# Minibinder design against an FHA domain-containing protein

The target is an FHA domain-containing protein from a Deltaproteobacteria bacterium.

Target sequence: MRFRLRNFTDKNLYPLTGLLKQIGRGMDCDIVIADPAVSRLHARLEKSGEGWVIVDLESRNGTKVNGESVREKILNPGDVIQIGGTSLKFEIDDQAEDPGESTRAGQNQAETPGVFSRLFPRKNKK

Starting binder: SEFRAFRRFLKRFLREVPREYDEVERSGAVSREELREVQRFYRELYRFYRRAPEKDYEQYLEPLRNSPLGREFVAQFEEELAAERAAAQ

In silico complex, binder last:
């Protein structure tokens, strides 16, 4: 199951993939919010099990979920995240393409395996 | 310095692992328990990268060697460090 954030103000959509997304006003964040009340590194989303957790990064104005200030919270579909003057809805992404539809069978690489693959050197079975 | 090389490797690791994660998760090549270990390991590395105290670098490495994922991570770093030193002459 795939998830995304939806910004209520500008209607931007942010698919949540991988392991971690930084949220903030800083241009080096994965999710950049143009809101002066948002800290440069305000919060992050961390993959946890099949879902996501939001963690406040000691932001100036704090992070709220459904109106309550949080340090860290497991997100449920429909939760509304509030940072500064910006509200973001955590929701199921029913339009997401499954990145795992690709198979490795069509890849012919003679190069060094990726950093993740090398963490499991004894994983030679399918 | 060795610390600077470690930060370069750690930055690359933190960038590249998420790119592969979704495909590995979908493929079933790695168990759900192992994927949760990667999730935890990634979070700890990310936390260190943000703090990044140069003077405590070796103290940070020692706990990494206490787990299979940490040992493989350190082995990759040491391999890359050796390659960089050979190239730099």
């Amino acid at each position: 199951m795939r998830f995304r954030l939806r910004n209520f103000t500008d209607k931007n959509l942010y698919p949540l993939t991988g392991l971690l997304k930084q949220i903030g006003r800083g241009m080096d964040c994965d999710i950049v919010i143009a809101d002066p009340a948002v800290s440069r590194l305000h919060a992050r989303l961390e993959k946890s099990g099949e879902g996501w957790v939001i963690v406040d990064l000691e932001s100036r104005n704090g992070t709220k979920v459904n109106g309550e200030s949080v340090r860290e919270k497991i997100l449920n579909p429909g939760d509304v995240i509030q940072i500064g003057g910006t509200s973001l809805k955590f929701e199921i992404d029913d339009q997401a393409e499954d990145p795992g539809e690709s198979t490795r069978a069509g890849q012919n690489q003679a190069e060094t395996p990726g950093v993740f693959s090398r963490l499991f050197p004894r994983k030679n079975k399918k | 310095s060795e610390f600077r090389a470690f930060r370069r490797f750690l930055k690359r690791f933190l960038r590249e692992v998420p790119r592969e994660y979704d495909e590995v998760e979908r493929s079933g090549a790695v168990s759900r328990e192992e994927l949760r270990e990667v999730q935890r390991f990634y979070r700890e590395l990310y936390r260190f990268y943000r703090r990044a105290p140069e003077k405590d670098y070796e103290q940070y490495l020692e706990p990494l060697r206490n787990s299979p994922l940490g040992r493989e991570f350190v082995a990759q770093f040491e391999e890359e460090l050796a390659a960089e030193r050979a190239a730099a002459q």

The structures and effects described here come from a structural model and are plausible but untested predictions.

## Step 1: binder positions 9, 17, 36 and 50

The binder receives tyrosine in place of Phe9, alanine in place of Val17, leucine in place of Arg36 and glutamine in place of Arg50. Of these, only Val17 makes a substantial contact, with the target's Phe116.

This variant is predicted to bind more tightly and becomes the best design so far. Ala17 grazes target Leu19, Val115 and Phe116, Leu36 meets target Gly49, and Gln50 hydrogen-bonds to target Arg44, while Tyr9 has no lasting contact. The smaller alanine may ease the fit, but no single mutation can be credited.

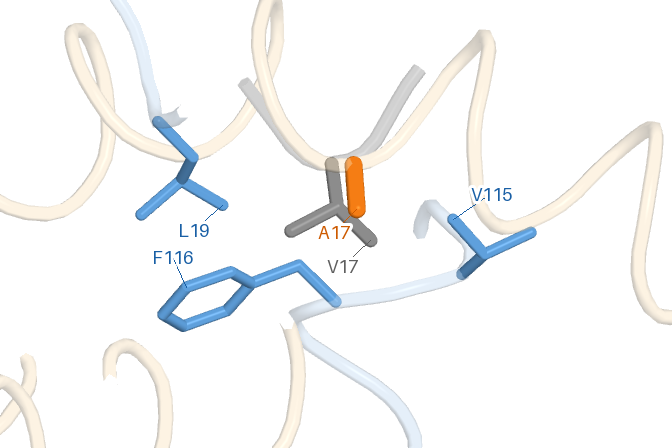
Alanine in place of Val17 near target Leu19, Val115 and Phe116, with the old side chain gray, the new one orange and target residues blue. These views use one predicted model apiece and draw its polar contacts as dashes; the text counts only contacts that most of the models share.

## Step 2: binder positions 20 and 72

Aspartate goes in place of Glu20, which hydrogen-bonds along the target's Val115 to Ser117, and arginine in place of Glu72, which lies against target Leu119 and Pro121.

Predicted binding is much weaker, so both are dropped. Asp20 loses hydrogen bonds to the target's Val115 backbone and Ser117 side chain, and Arg72 retains only target Leu119. Aspartate may be too short to maintain the network.

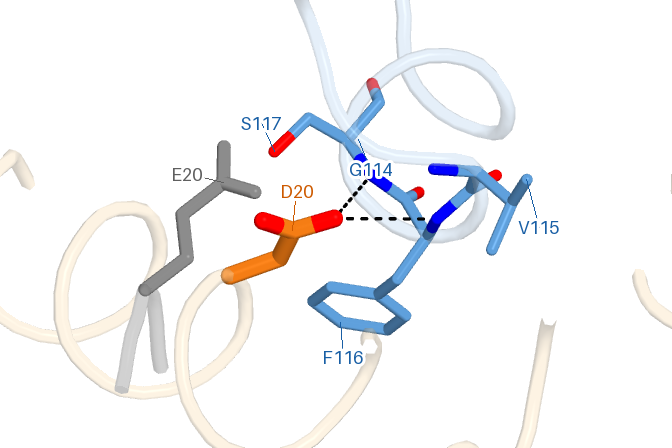
Aspartate in place of Glu20 beside target Gly114 to Ser117.

## Step 3: binder positions 18 and 21

This step puts threonine in place of Pro18 and phenylalanine in place of Tyr21. Both original residues rest on the target's Leu19, and Tyr21 also touches target Gly18 and Phe116.

The pair is predicted to bind far more weakly and is discarded. Phe21 keeps the same partners, but Thr18 hardly reaches target Leu19, and binder Glu20 loses its bonds to target Ser117. Looser packing may contribute, though a role for the missing hydroxyl cannot be excluded.

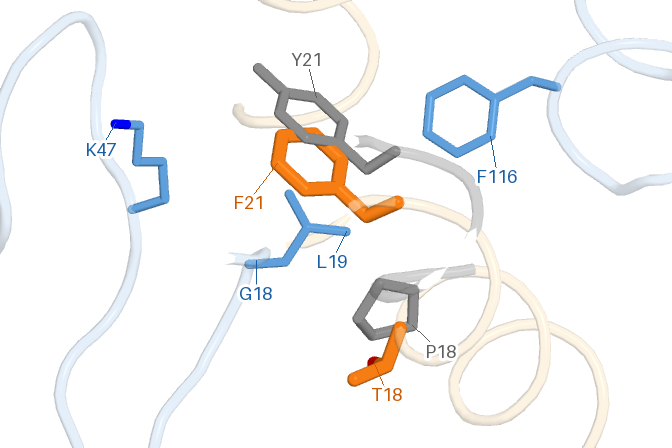
Threonine in place of Pro18 and phenylalanine in place of Tyr21, with target Gly18, Leu19 and Phe116.

## Step 4: binder positions 17, 38, 47 and 64

The mutations are valine in place of Ala17, phenylalanine in place of Val38, glutamine in place of Arg47 and tyrosine in place of Leu64. On the target, Ala17 skims the Phe116 patch, Val38 contacts Phe116 and Phe120, and Arg47 pairs with Glu46 and Glu72. Leu64 has no steady partner.

Binding is predicted to weaken sharply, and none is kept. Val17 and Phe38 touch more of the hydrophobic surface, while Gln47 forfeits the salt bridges. Crowding or lost charge pairing could outweigh the added contact.

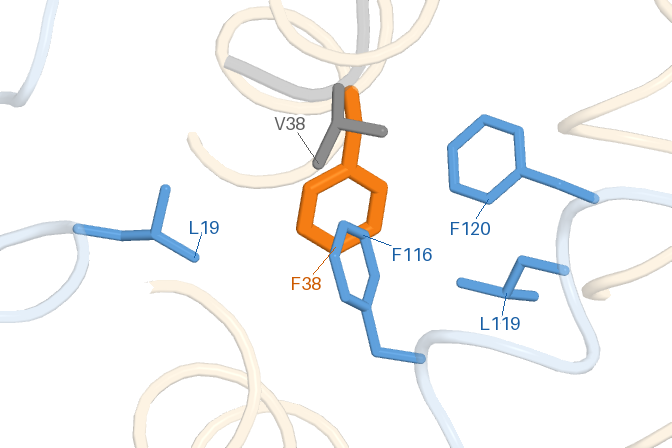
Phenylalanine in place of Val38 among target Leu19, Phe116, Leu119 and Phe120.

## Step 5: binder positions 34 and 73

Aspartate is tried in place of Glu34, which lies against the target's Phe120, with valine in place of Phe73, which brushes target Leu119.

The variant is predicted to bind much more weakly and is set aside. The model cannot place it reliably. Both side chains shrink, which could remove support from the target's Leu119 and Phe120.

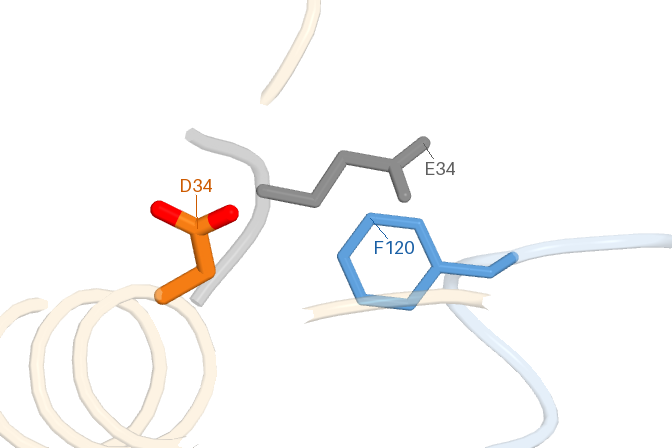
Aspartate in place of Glu34 near target Phe120, overlaid on the earlier design's pose.

## Step 6: binder positions 13, 26, 42 and 50

Here the binder has glycine in place of Phe13, histidine in place of Arg26, histidine in place of Tyr42 and threonine in place of Gln50. The old residues contact, respectively, the target's Val115 and Leu119, Pro99, Leu19 and Leu20, and Arg44.

A steep drop in predicted binding rules the set out. No dependable arrangement emerges. Losing two large aromatic side chains is a plausible cause, and glycine may also destabilize the first helix.

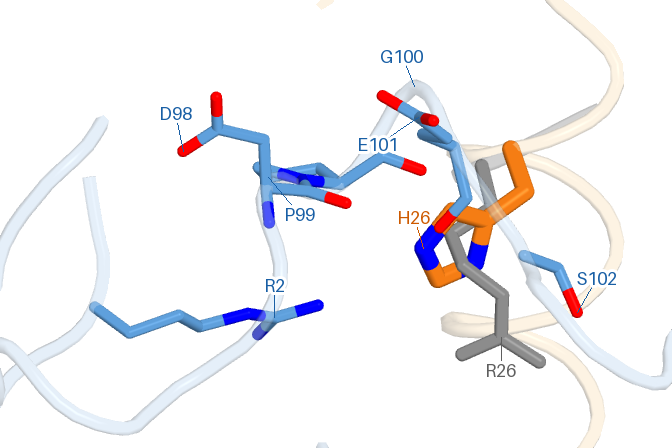
Histidine in place of Arg26 near target Arg2 and Pro99, overlaid on the earlier design's pose.

## Step 7: binder positions 17 and 34

Asparagine stands in place of Ala17, next to the target's Leu19, Val115 and Phe116, and aspartate in place of Glu34, which touches target Phe120.

This design is expected to bind far more weakly and goes no further. Its position on the target is uncertain. Asp34 is shared with step 5, making it a suspect, but a polar amide beside a hydrophobic patch could also be costly.

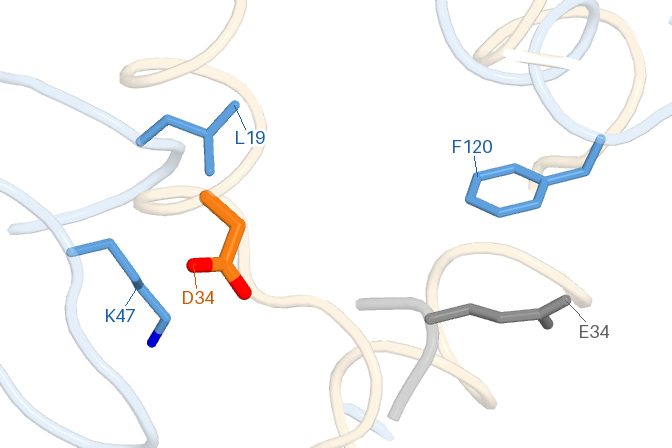
Aspartate in place of Glu34 with target Leu19, Lys47 and Phe120, overlaid on the earlier design's pose.

## Step 8: binder positions 18 and 38

The binder takes asparagine in place of Pro18, which rests on the target's Leu19, and leucine in place of Val38, which touches target Phe116 and Phe120.

Tighter binding is predicted, making this the best design so far. Asn18 hydrogen-bonds to the backbone of target Leu19 and Leu20, and Leu38 sits against target Phe116. An amide can both donate and accept hydrogen bonds, which suits exposed backbone, although leucine may share the credit.

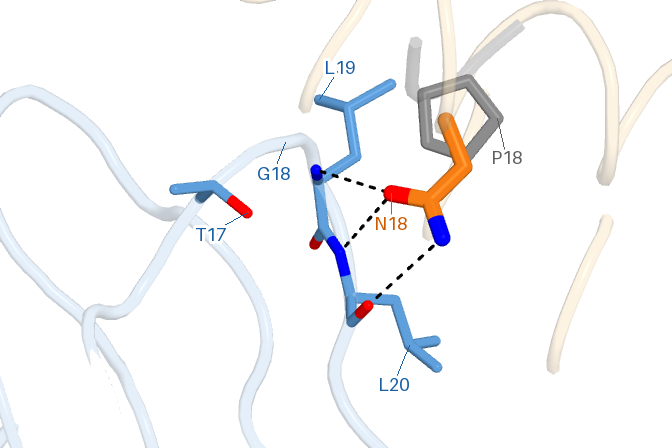
Asparagine in place of Pro18 beside target Thr17 to Leu20.

## Step 9: binder positions 21 and 42

Histidine comes in place of Tyr21 and glutamate in place of Tyr42. Both tyrosines cover the target's Leu19, with Tyr21 also reaching target Gly18 and Phe116, and Tyr42 target Leu20.

The model predicts much weaker binding, so the tyrosines stay. It finds no convincing complex, probably because smaller polar or charged groups cover these leucines poorly.

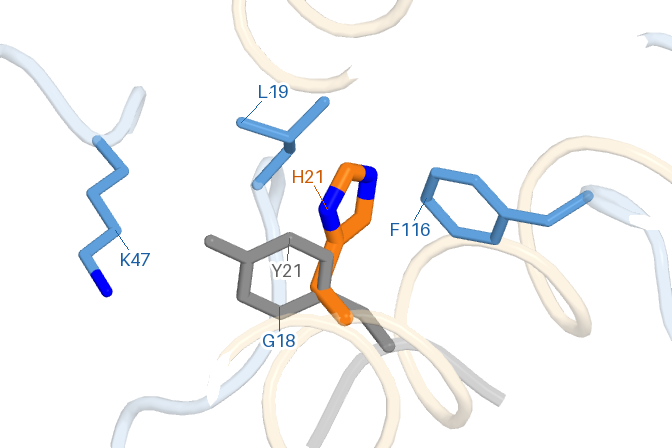
Histidine in place of Tyr21 near target Gly18, Leu19 and Phe116.

## Step 10: binder positions 32 and 39

This step uses proline in place of Arg32, which forms a salt bridge with the target's Glu50, and glutamate in place of Gln39, which contacts target Leu19 and Lys47 to Gly49.

Both are rejected, as the variant is predicted to bind far more weakly. Pro32 loses the salt bridge, while Glu39 keeps the hydrogen bond to target Gly49 but leaves Ser48. The added negative charge may be unwelcome near target Glu50.

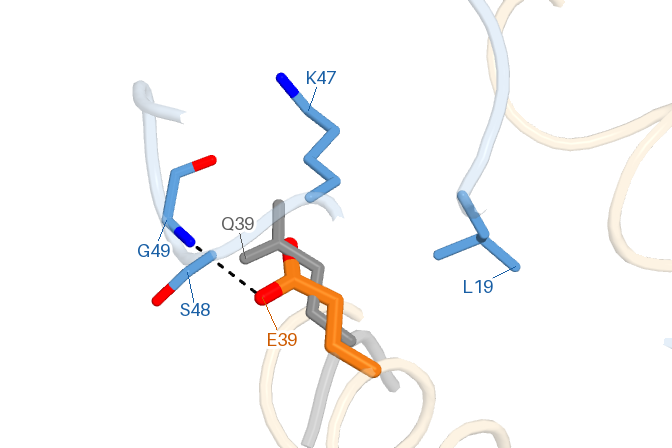
Glutamate in place of Gln39 with target Leu19, Lys47, Ser48 and Gly49.

## Step 11: binder positions 25 and 76

Tyrosine appears in place of Glu25, which only grazes the target's Lys47, and valine in place of Gln76, which touches target Arg118 and hydrogen-bonds to its backbone.

Predicted binding is about the same, and neither is adopted. The binder shifts, Tyr25 hydrogen-bonds to target Glu50 and Arg104, and Val76 still touches target Arg118. Binder Asp22 loses its salt bridge to target Arg2, so gains and losses may cancel.

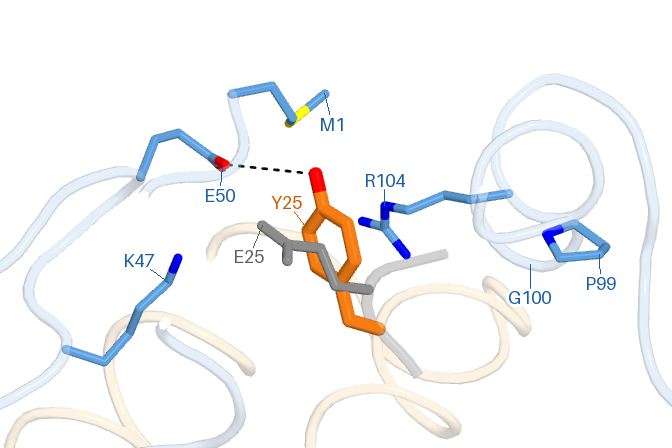
Tyrosine in place of Glu25 near target Lys47, Glu50 and Arg104.

## Step 12: binder positions 22 and 46

The mutations are glutamine in place of Asp22 and aspartate in place of Tyr46. On the target, Asp22 engages Arg2, Thr17 and the Gly18 backbone, while Tyr46 lies over Leu20, Gln22 and Arg44.

The result is predicted to bind much more weakly and is abandoned. The new glutamine keeps only target Thr17. Asp46 forms a salt bridge with target Arg44, which apparently cannot repay the lost ring and polar bonds.

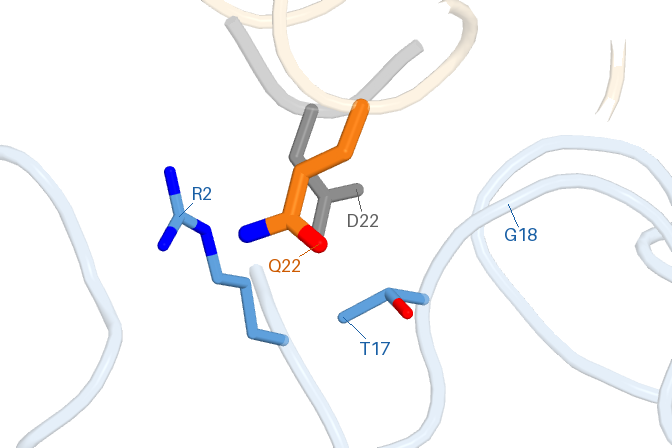
Glutamine in place of Asp22 with target Arg2, Thr17 and Gly18.

## Step 13: binder positions 36 and 50

Arginine returns in place of both Leu36 and Gln50, which now only brush the target's Gly49 and Gln22, respectively.

The prediction hardly changes, so the best design so far stands. Arg36 has no steady partner, and Arg50 sits near the like-charged target Arg44. Both positions seem tolerant, suggesting that step 1 owed more to Tyr9 or Ala17.

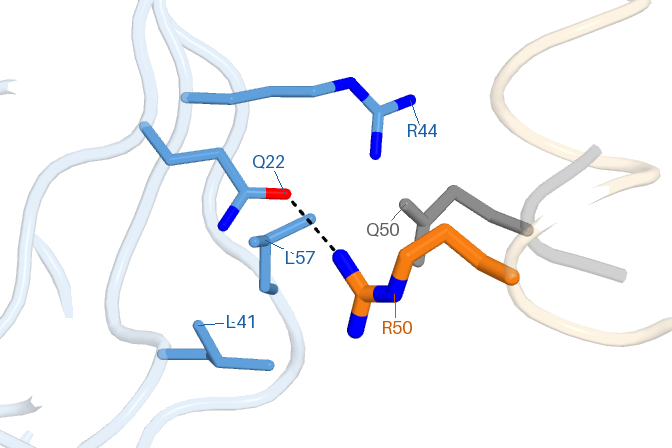
Arginine in place of Gln50 near target Gln22, Leu41 and Arg44.

## Step 14: binder positions 17, 46, 47 and 72

The binder carries phenylalanine in place of Ala17, phenylalanine in place of Tyr46, glutamine in place of Arg47 and arginine in place of Glu72. In order, the old residues meet the target's Phe116 patch (lightly), Leu20, Gln22 and Arg44, Glu46, and Leu119.

Far weaker binding is predicted, and all four are dropped. With no trustworthy pose, the cause is uncertain. Phe17 may be too bulky, and Gln47 again removes a salt bridge.

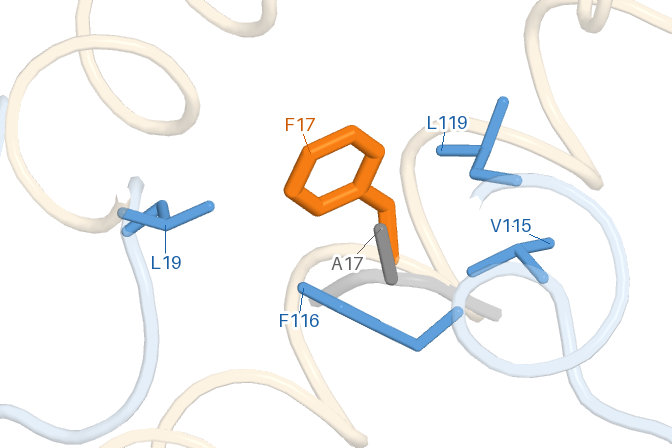
Phenylalanine in place of Ala17 among target Leu19, Val115, Phe116 and Leu119.

## Step 15: binder positions 72 and 76

Arginine goes in place of Glu72, which touches the target's Leu119, and isoleucine in place of Gln76, which hydrogen-bonds to the backbone of target Arg118.

The pair is predicted to bind more tightly and gives the best design so far. Arg72 takes over the backbone hydrogen bond, Ile76 rests against target Arg118, and binder Glu80 gains a salt bridge to it. These contacts may work together. Arginine's acceptability here also points toward Asp20 as the problem in step 2.

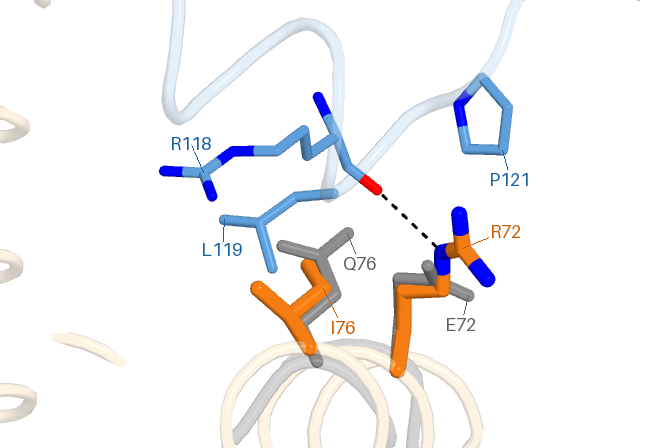
Arginine in place of Glu72 and isoleucine in place of Gln76, with target Arg118, Leu119 and Pro121.

## Step 16: binder positions 50 and 72

Glutamate is introduced in place of Gln50, which skims the target's Gln22, and in place of Arg72, which contacts target Arg118 and Leu119.

Binding is predicted to stay much the same, and the mutations are not retained. Glu50 pairs with target Arg44, while Glu72 loses the backbone hydrogen bond. Either the effects offset or neither matters much.

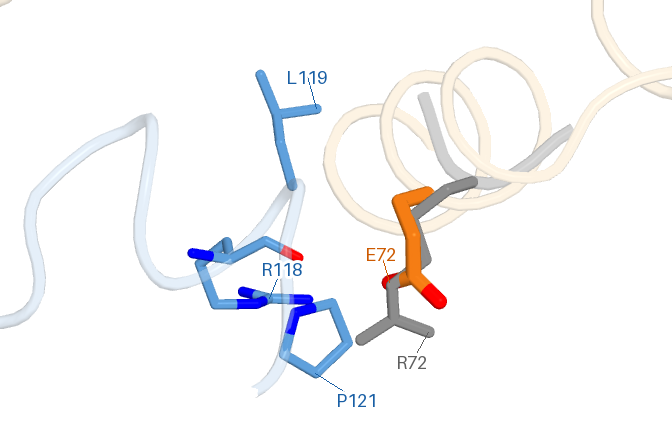
Glutamate in place of Arg72 near target Arg118, Leu119 and Pro121.

## Step 17: binder positions 58 and 76

This step has tyrosine in place of Glu58, which has no steady target contact, and alanine in place of Ile76, which leans on the target's Arg118.

No clear change is predicted, so the step 15 design remains. Tyr58 also finds no partner, Ala76 still touches target Arg118, and binder Arg72 moves its hydrogen bond to target Leu119. Bulk at position 76 appears dispensable.

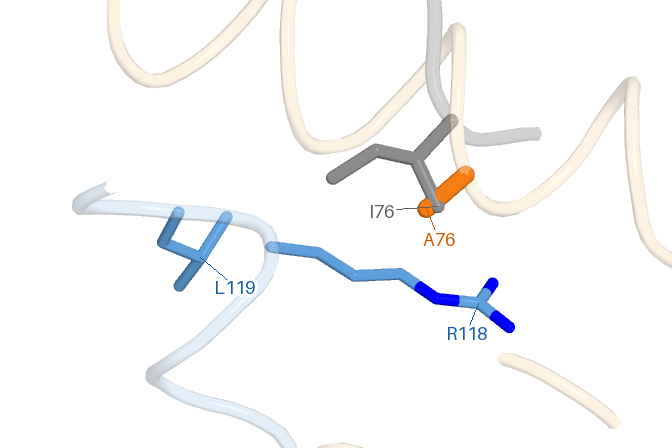
Alanine in place of Ile76 beside target Arg118 and Leu119.

## Step 18: binder positions 24, 29, 43 and 46

The binder receives leucine in place of Val24, glutamate in place of Ala29, asparagine in place of Arg43 and phenylalanine in place of Tyr46. On the target, Val24 touches Phe116, Arg43 meets Glu46 and Lys47, and Tyr46 covers Leu20 and Arg44 while hydrogen-bonding to Gln22. Ala29 has no steady contact.

The variant is predicted to bind about equally well and is not carried forward. Leu24 adds target Pro113 and Phe120, and Glu29 reaches target Thr112, while Asn43 and Phe46 each lose a hydrogen bond. Phe46 preserves the packing, so the ring may matter more than the hydroxyl.

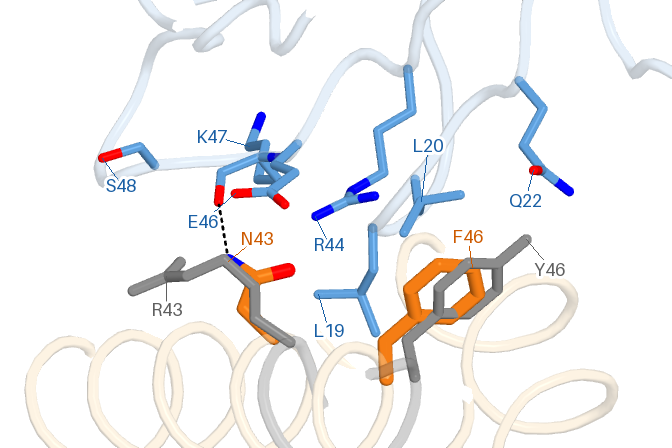
Asparagine in place of Arg43 and phenylalanine in place of Tyr46, with target Leu20, Gln22, Arg44, Glu46 and Lys47.

## What the predictions favor for this target

The best design overall comes from step 15 and is predicted to bind much more tightly than the starting binder. It carries Tyr9, Ala17, Asn18, Leu36, Leu38, Gln50, Arg72 and Ile76.

Final binder: SEFRAFRRYLKRFLREANREYDEVERSGAVSREELLELQRFYRELYRFYQRAPEKDYEQYLEPLRNSPLGRRFVAIFEEELAAERAAAQ

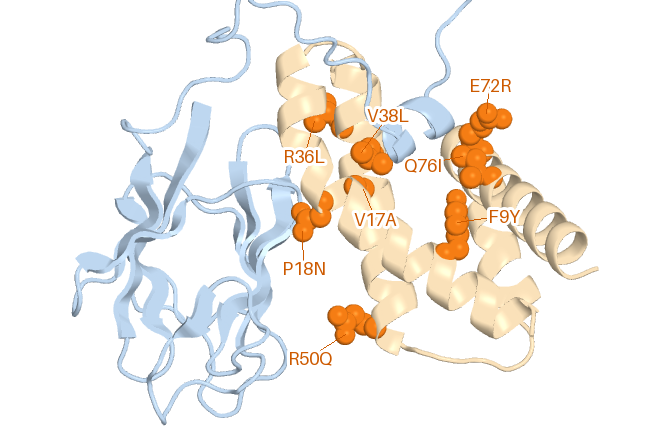
The final complex, with the target pale blue, the binder pale orange and side chains that differ from the start as orange spheres.

The predictions favor hydrophobic cover for two target patches. Binder Tyr21, Tyr42 and an aromatic ring at 46 cover the target's Leu19 and Leu20. Binder Phe13, Val24, Leu38 and Leu69 meet the target's Val115, Phe116, Leu119 and Phe120, with a small alanine preferred at 17.

Around these patches, the favored polar residues are binder Asn18, Glu20 and Gln39 for target backbone bonds, Asp22 for target Arg2, and Arg32 for target Glu50. Binder Arg72, Ile76 and Glu80 surround target Arg118, though 72 and 76 tolerate alternatives, as do 36 and 50.

The changes to avoid are shortening binder Glu20 or Glu34, removing the charge at 22, 32 or 47, putting large residues at 17 or phenylalanine at 38, and trading the contacting aromatics for small or polar side chains. Each appears only alongside other mutations, so these cautions are inferences.